Side-chain replacements in a nanobody modelled against ribosomal protein S5

The surface covered by the nanobody is a largely hydrophobic face of β-strands, bordered by a helix, on bacterial 30S ribosomal protein S5. Both chains are numbered sequentially as shown, without an antibody numbering scheme.

Target sequence: MAHIEKQAGELQEKLIAVNRVSKTVKGGRIFSFTALTVVGDGNGRVGFGYGKAREVPAAIQKAMEKARRNMINVALNNGTLQHPV

Starting nanobody sequence: QVQLQESGGGLVQAGGSLRLSCAKSGRTDGLEFMGWFRQAPGKEREFVAAIKWSGGSTNYADSVKGRFTILRDKGMNTAYLQMNSLEPEDTAVYYCAALRSDGSSGNQPTFWGQGTQVTVSS

The predicted pose of the binder on its target:
């Protein structure tokens, strides 16, 4: 599968899995792909991403975008373990 | 919303085994994956293993394949990491993570536990 090269600004993007999924419809089956990705900034922030599309590259791209979004949201939780539920 | 509590860390000699647990509480709907990451001193947090919550399929980092096994117990809302054949290089804080899905909106928040220390002595 495609491996996303490290970008300027030190984002590290890794593809964890790609899976084909199918749906039975009138006239046959249709296929989609899912991708699970991880993105990190090298400074303690890490995010997961999960994307689905009709083609593998698009599923991966969607997953990477979501992981980058999640990365920003995670950083403060890593540094503040004193918050009660 | 989602709370994760790791346990099972400790000190172990090289070649030994540990089993980490991560109990999940709070809002549990929409869970897509649970997984484990680790961070050694002075290093970036790195992926270790993940399990898809509904189907149970697993993925591992190359450095742990064949030695670590991720498991889940949906009834107990708990993920496990069985770590065998431990090496000093496995020394790290291990963090549990959960990925929820919001469906199509693009929000997939990731929740993290506090971490549990694993130390492997040579």
């Amino acid at each position: 599968m495609a491996h996303i090269e490290k970008q300027a600004g030190e984002l590290q993007e890794k593809l964890i899995a790609v899976n084909r999924v199918s749906k039975t419809v009138k006239g046959g089956r249709i296929f989609s792909f899912t991708a699970l990705t991880v993105v990190g900034d090298g400074n303690g922030r890490v995010g997961f991403g999960y994307g689905k599309a009709r083609e593998v590259p698009a599923a991966i791209q969607k997953a990477m975008e979501k992981a980058r979004r999640n990365m920003i949201n995670v950083a403060l939780n890593n540094g503040t373990l004193q918050h009660p539920v | 919303q989602v709370q994760l509590q790791e346990s099972g860390g400790g000190l172990v000699q090289a070649g030994g085994s540990l089993r980490l647990s991560c109990a999940k509480s709070g809002r549990t709907d929409g869970l897509e994956f649970m997984g484990w990451f680790r961070q050694a001193p002075g290093k970036e947090r790195e992926f270790v293993a993940a399990i898809k919550w509904s189907g149970g399929s697993t993925n591992y980092a190359d450095s742990v394949k064949g030695r670590f096994t991720i498991l889940r117990d949906k009834g107990m809302n708990t993920a496990y990491l069985q770590m065998n054949s431990l090496e000093p290089e496995d020394t790290a804080v291990y963090y549990c993570a959960a990925l929820r899905s919001d469906g199509s909106s693009g929000n997939q928040p990731t929740f993290w536990g506090q971490g549990t220390q694993v130390t492997v002595s040579s």

In the starting model, the target's strands present I16, L36, V38, V46, F48 and Y50 to the binder's framework and its three loops, CDR1, CDR2 and CDR3. The binder's CDR3 also reaches K66 and N70 on the target helix. All structures here are computed, and the effect of each replacement is inferred from those predictions rather than measured. Every replacement is in the binder, and each mutant is compared with the parent, the best design up to that point.

The short version for L99Y with T110A is that predicted binding is worse. In the parent's CDR3, L99 packs against target F48, while T110 only grazes target F48, N70 and V74. The mutant has no reliably placed complex from which to read new contacts, and this pair alone cannot show whether the added ring or the trimmed threonine matters more.

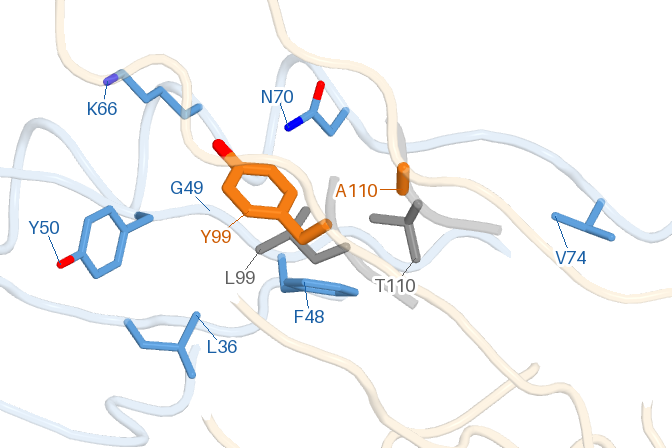
L99Y and T110A near target F48, Y50, N70 and V74, with old side chains in gray, new ones in orange and target residues in blue. Only one of the repeated predictions is pictured each time, with dashes for its possible hydrogen bonds; the description keeps to bonds found in a majority of the models.

The Q108F, P109G mutant is predicted to bind more weakly than the parent. Binder Q108 hydrogen-bonds to the backbone of target Y50, packs against target Y50 and K66, and uses its own backbone to bond to target N70. Binder P109 just brushes that asparagine. The mutant's position is uncertain, but phenylalanine cannot supply the side-chain hydrogen bond, and glycine may also loosen the loop.

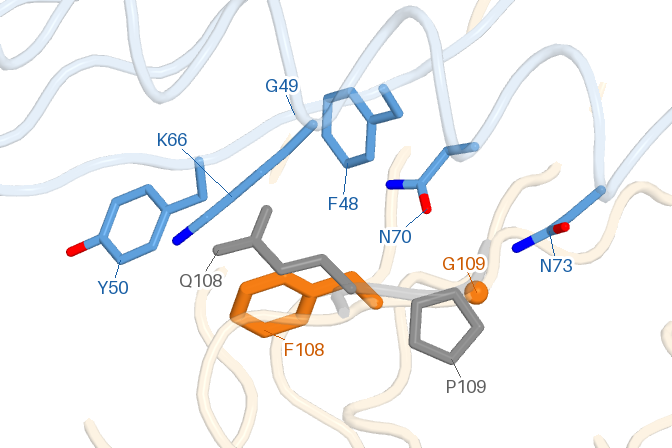
Q108F and P109G beside target Y50, K66 and N70.

If the binder is given R100L and G103E, it is expected to bind about as well as before. Neither CDR3 position makes a steady target contact in either design, which may explain why such large chemical changes are tolerated. Binder W112 loses its packing on target V74 at no evident cost. The replacements are not kept.

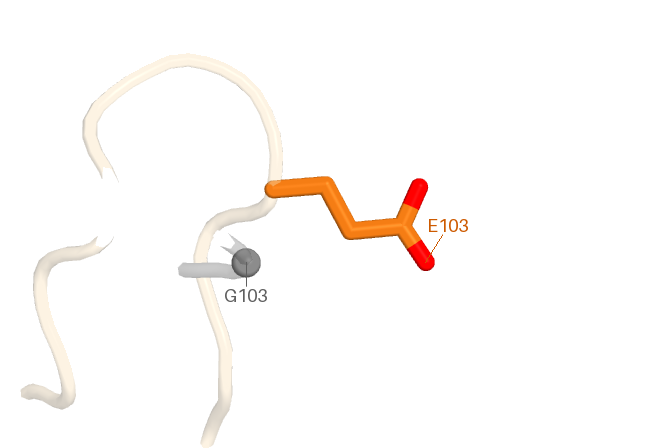
G103E, with no target residue close enough to be drawn.

F33G, in the binder's CDR1, is predicted to weaken binding. The parent's F33 ring lies against target L36 and Y50, covering an aliphatic and an aromatic side chain at once. Glycine offers nothing to cover them with, a plausible reason why the mutant finds no dependable binding position.

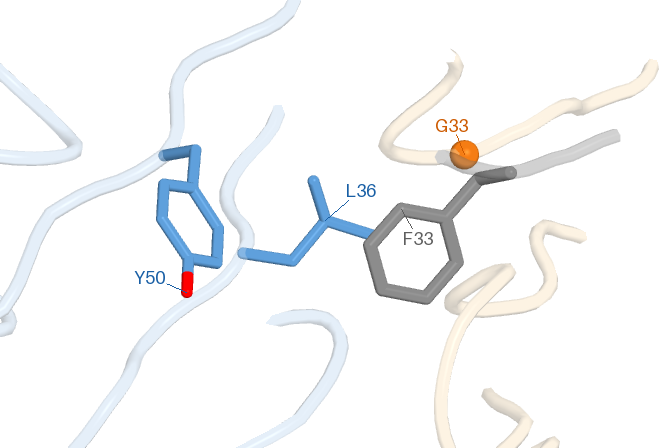
F33G next to target L36 and Y50.

The L99A mutant probably binds less strongly, according to the model. Alanine keeps the nonpolar character of binder L99 but may be too short to reach target F48. The complex is too uncertain to confirm that such a gap opens.

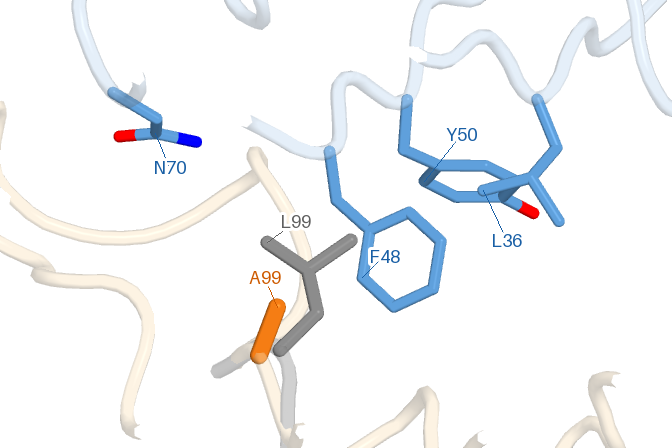
L99A laid onto the parent's pose, with target L36, F48, Y50 and N70.

E32D with G106S weakens predicted binding. In the parent, E32 of CDR1 packs on target Y50, and G106 of CDR3 lies at the fringe of target K66 and R69. The mutant is not docked with any certainty. Aspartate may give up reach, or serine may restrict a backbone shape that glycine allows, but the two effects cannot be separated.

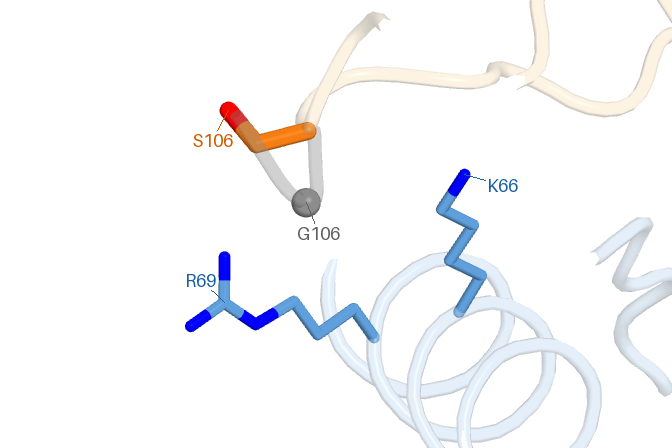
G106S near target K66 and R69.

For L99F with G106R, the prediction in short is worse binding. The first replacement puts a rigid ring where leucine meets target F48. The second puts a positive charge near target K66 and R69, which are themselves positive. Crowding and repulsion are both possible, and without a trustworthy model of the complex neither can be singled out.

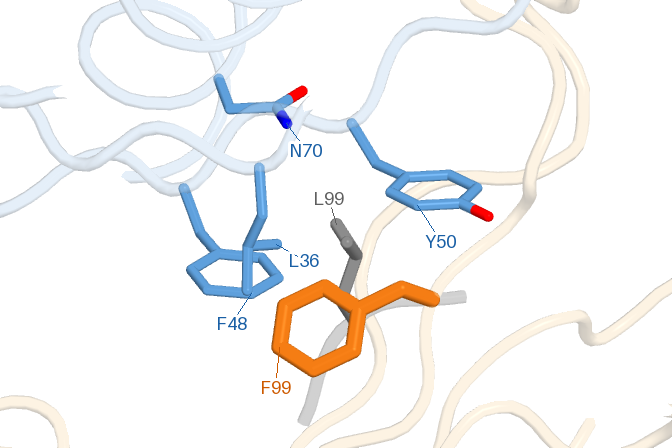
L99F among target L36, F48, Y50 and N70.

The single L99Y mutant is expected to show weaker binding than the parent, and its placement is again unresolved. Tyrosine is therefore unfavorable even without T110A. Since alanine also fares poorly, as does the pair containing phenylalanine, the space beside target F48 appears to suit a medium-sized aliphatic side chain. The starting design remains the parent.

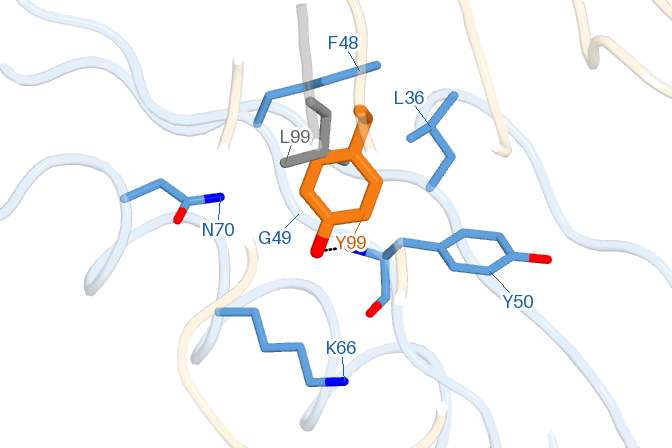
L99Y with target F48, G49, Y50 and their neighbors.

Given K52M, the binder is predicted to bind the target less well. Binder K52, in CDR2, hydrogen-bonds to target Y50. Methionine is similarly long and flexible but lacks the charged amino group, so the polar tip may matter in this parent. No firm binding geometry emerges to check that reading.

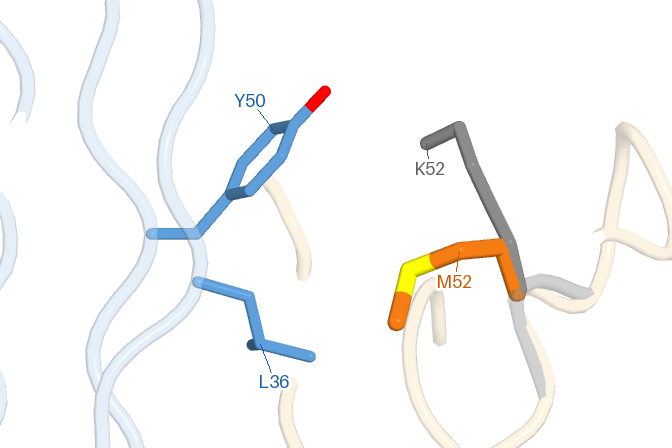
K52M laid onto the parent's pose, beside target L36 and Y50.

K52F and Q108V together lower the binder's predicted affinity. Both original side chains hydrogen-bond to target Y50, with Q108 reaching its backbone, and neither new side chain can do so. The mutant cannot be positioned reliably. The result agrees with the earlier losses at these positions, although it isolates neither replacement.

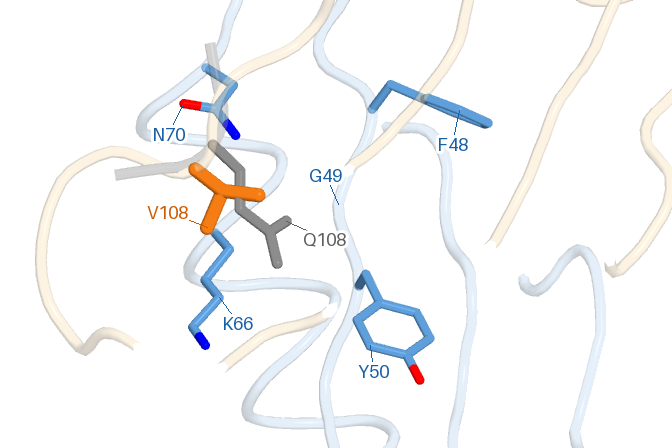
Q108V near target Y50, K66 and N70.

The T110N mutant probably binds more strongly, by the computed comparison. Where threonine only skims target F48, N70 and V74, asparagine hydrogen-bonds to the backbone of F48 and packs against both F48 and N70. Binder A97 also gains contact with target F48. The amide reaches farther than a threonine hydroxyl, which apparently lets it pair with an available backbone group on the strand. This mutant becomes the parent.

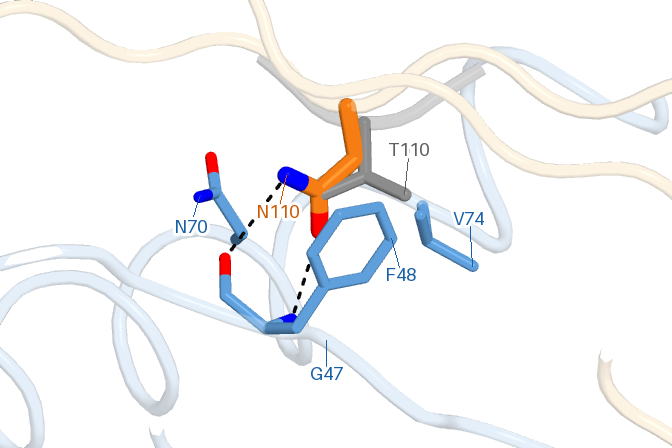
T110N with target G47, F48, N70 and V74.

N59F has essentially no effect on predicted binding. In CDR2, the parent's N59 packs on target I16, whereas the phenylalanine packs on neighboring A17. One contact seems simply to be traded for another, and the parent is retained.

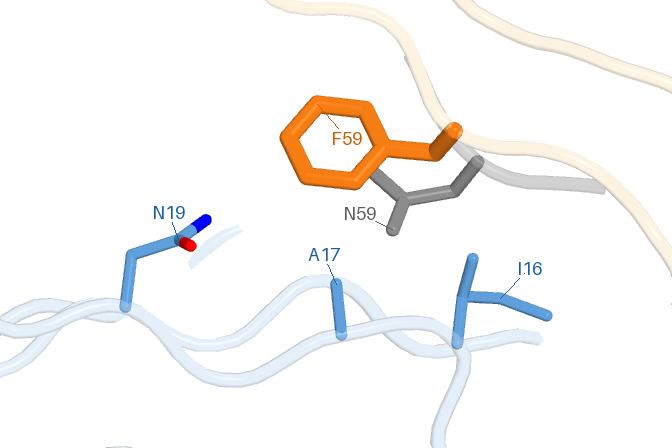
N59F beside target I16, A17 and N19.

In brief, A50W with N59Y gives worse modelled binding. Binder A50 has only a glancing contact with target L36 in this parent, while tryptophan packs against target I16, L36 and F48. The tyrosine leaves target I16 for A17 and N19 and hydrogen-bonds to the latter. Despite these gains, binder F37 loses its packing on target V46. The two large rings may disturb the seating of the framework, so added local contact need not improve the whole interface.

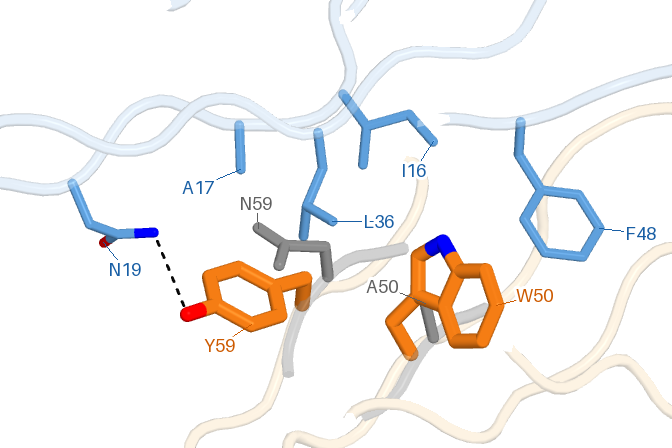
A50W and N59Y against target I16, A17, N19, L36 and F48.

The A50L, N59F mutant is expected to bind more strongly than the parent. Leucine turns alanine's marginal contact into packing on target L36 and F48. Phenylalanine keeps the contact with target I16 and adds A17 and L36, although binder L99 loses a contact it makes with target Y50 in the parent. Because N59F alone is neutral, the gain seems to require L50, either by itself or together with F59. Leucine plausibly fills this hydrophobic patch without the bulk of tryptophan. Both replacements pass into the new parent.

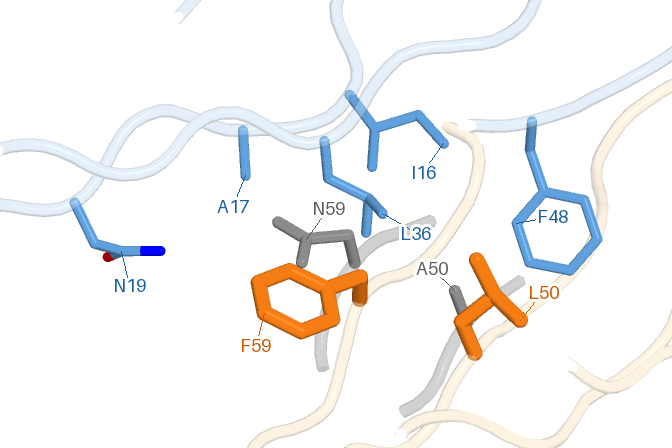
A50L and N59F against target I16, A17, L36 and F48.

If the binder receives F33A and S105G, it is expected to bind far worse. Alanine removes the ring that covers target L36 and Y50, while S105 in CDR3 has no steady target contact to lose. The mutant has no well-defined pose. The earlier F33G result points toward the missing ring, though extra loop flexibility from glycine may contribute.

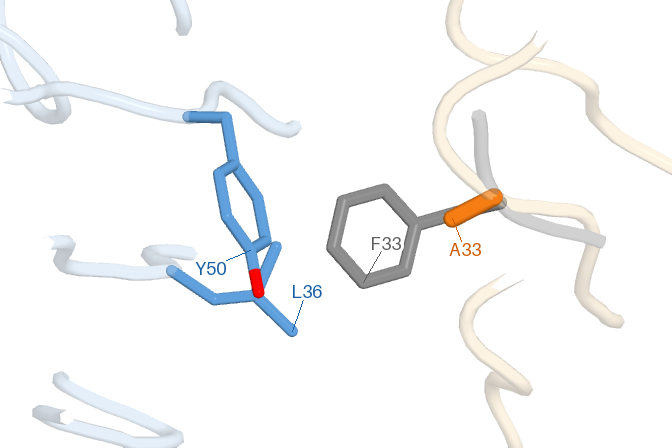
F33A next to target L36 and Y50.

F33M with S105G in the binder greatly weakens predicted binding. Methionine is sizeable and hydrophobic, yet the mutant still cannot be seated convincingly on the target. A flexible chain may be a poor substitute for a flat ring against target L36 and Y50. However, this mutant shares S105G with the preceding one, so that replacement cannot be excluded as a cause. The parent is unchanged.

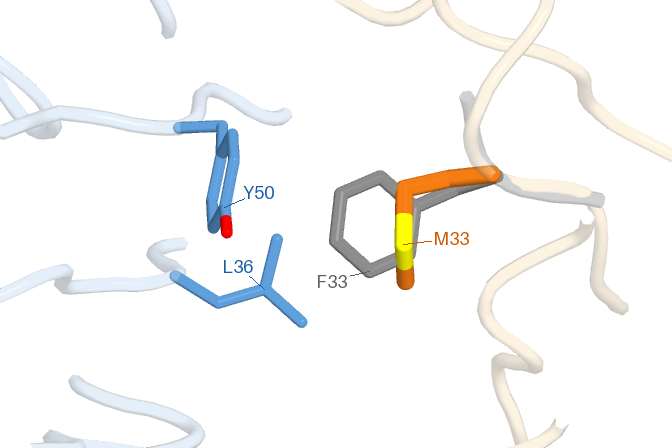
F33M laid onto the parent's pose, with target L36 and Y50.

The G55S, P109Y mutant is predicted to bind more strongly. Position 55 in CDR2 makes no steady target contact before or after, and tyrosine at 109 touches target N70 as lightly as proline does. Binder K52 loses its hydrogen bond to target Y50, and the backbone of binder Q108 loses its bond to target N70. These contacts do not explain the gain, and neither replacement can be credited alone. Both are carried forward.

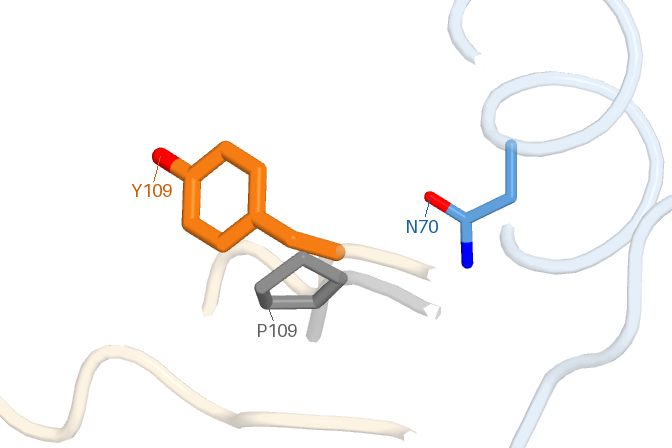
P109Y beside target N70.

This mutant is the best design overall, combining A50L, G55S, N59F, P109Y and T110N. Its interface is modelled with confidence, and its predicted binding is far better than that of the starting nanobody.

Final nanobody sequence: QVQLQESGGGLVQAGGSLRLSCAKSGRTDGLEFMGWFRQAPGKEREFVALIKWSSGSTFYADSVKGRFTILRDKGMNTAYLQMNSLEPEDTAVYYCAALRSDGSSGNQYNFWGQGTQVTVSS

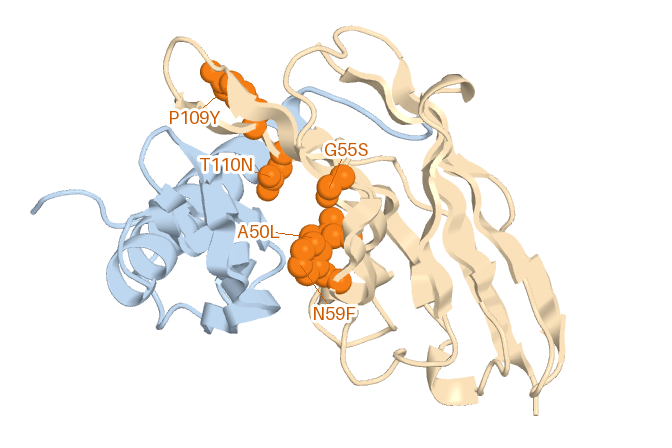
The whole final complex, with the target in pale blue, the binder in pale orange and the side chains that differ from the start as orange spheres.

The predictions favor a binder that covers the target's hydrophobic strands with closely fitted side chains. Target F48 is central, meeting binder F37, L50, A97, L99, N110 and W112. The preferred residues are an aromatic ring at binder position 33 against target L36 and Y50, leucine at 99, and leucine at 50 paired with phenylalanine at 59. Framework residues F37, R45, F47 and W112 extend the cover over target I16, V38 and V46, although replacements there are untested.

Beside this patch, the models favor polar side chains that reach the target backbone, namely binder Q108 to target Y50 and binder N110 to target F48. Lysine is preferred at binder position 52, though it ends up packing on target Y50 without a hydrogen bond, so that bond cannot be considered essential. Binder N107 and Q114 add peripheral hydrogen bonds to target R69 and H83. The predictions argue against removing the ring at 33, shrinking or enlarging L99, putting nonpolar residues at 52 or 108, and pairing tryptophan at 50 with tyrosine at 59, with the caution that several of these changes are seen only in combination.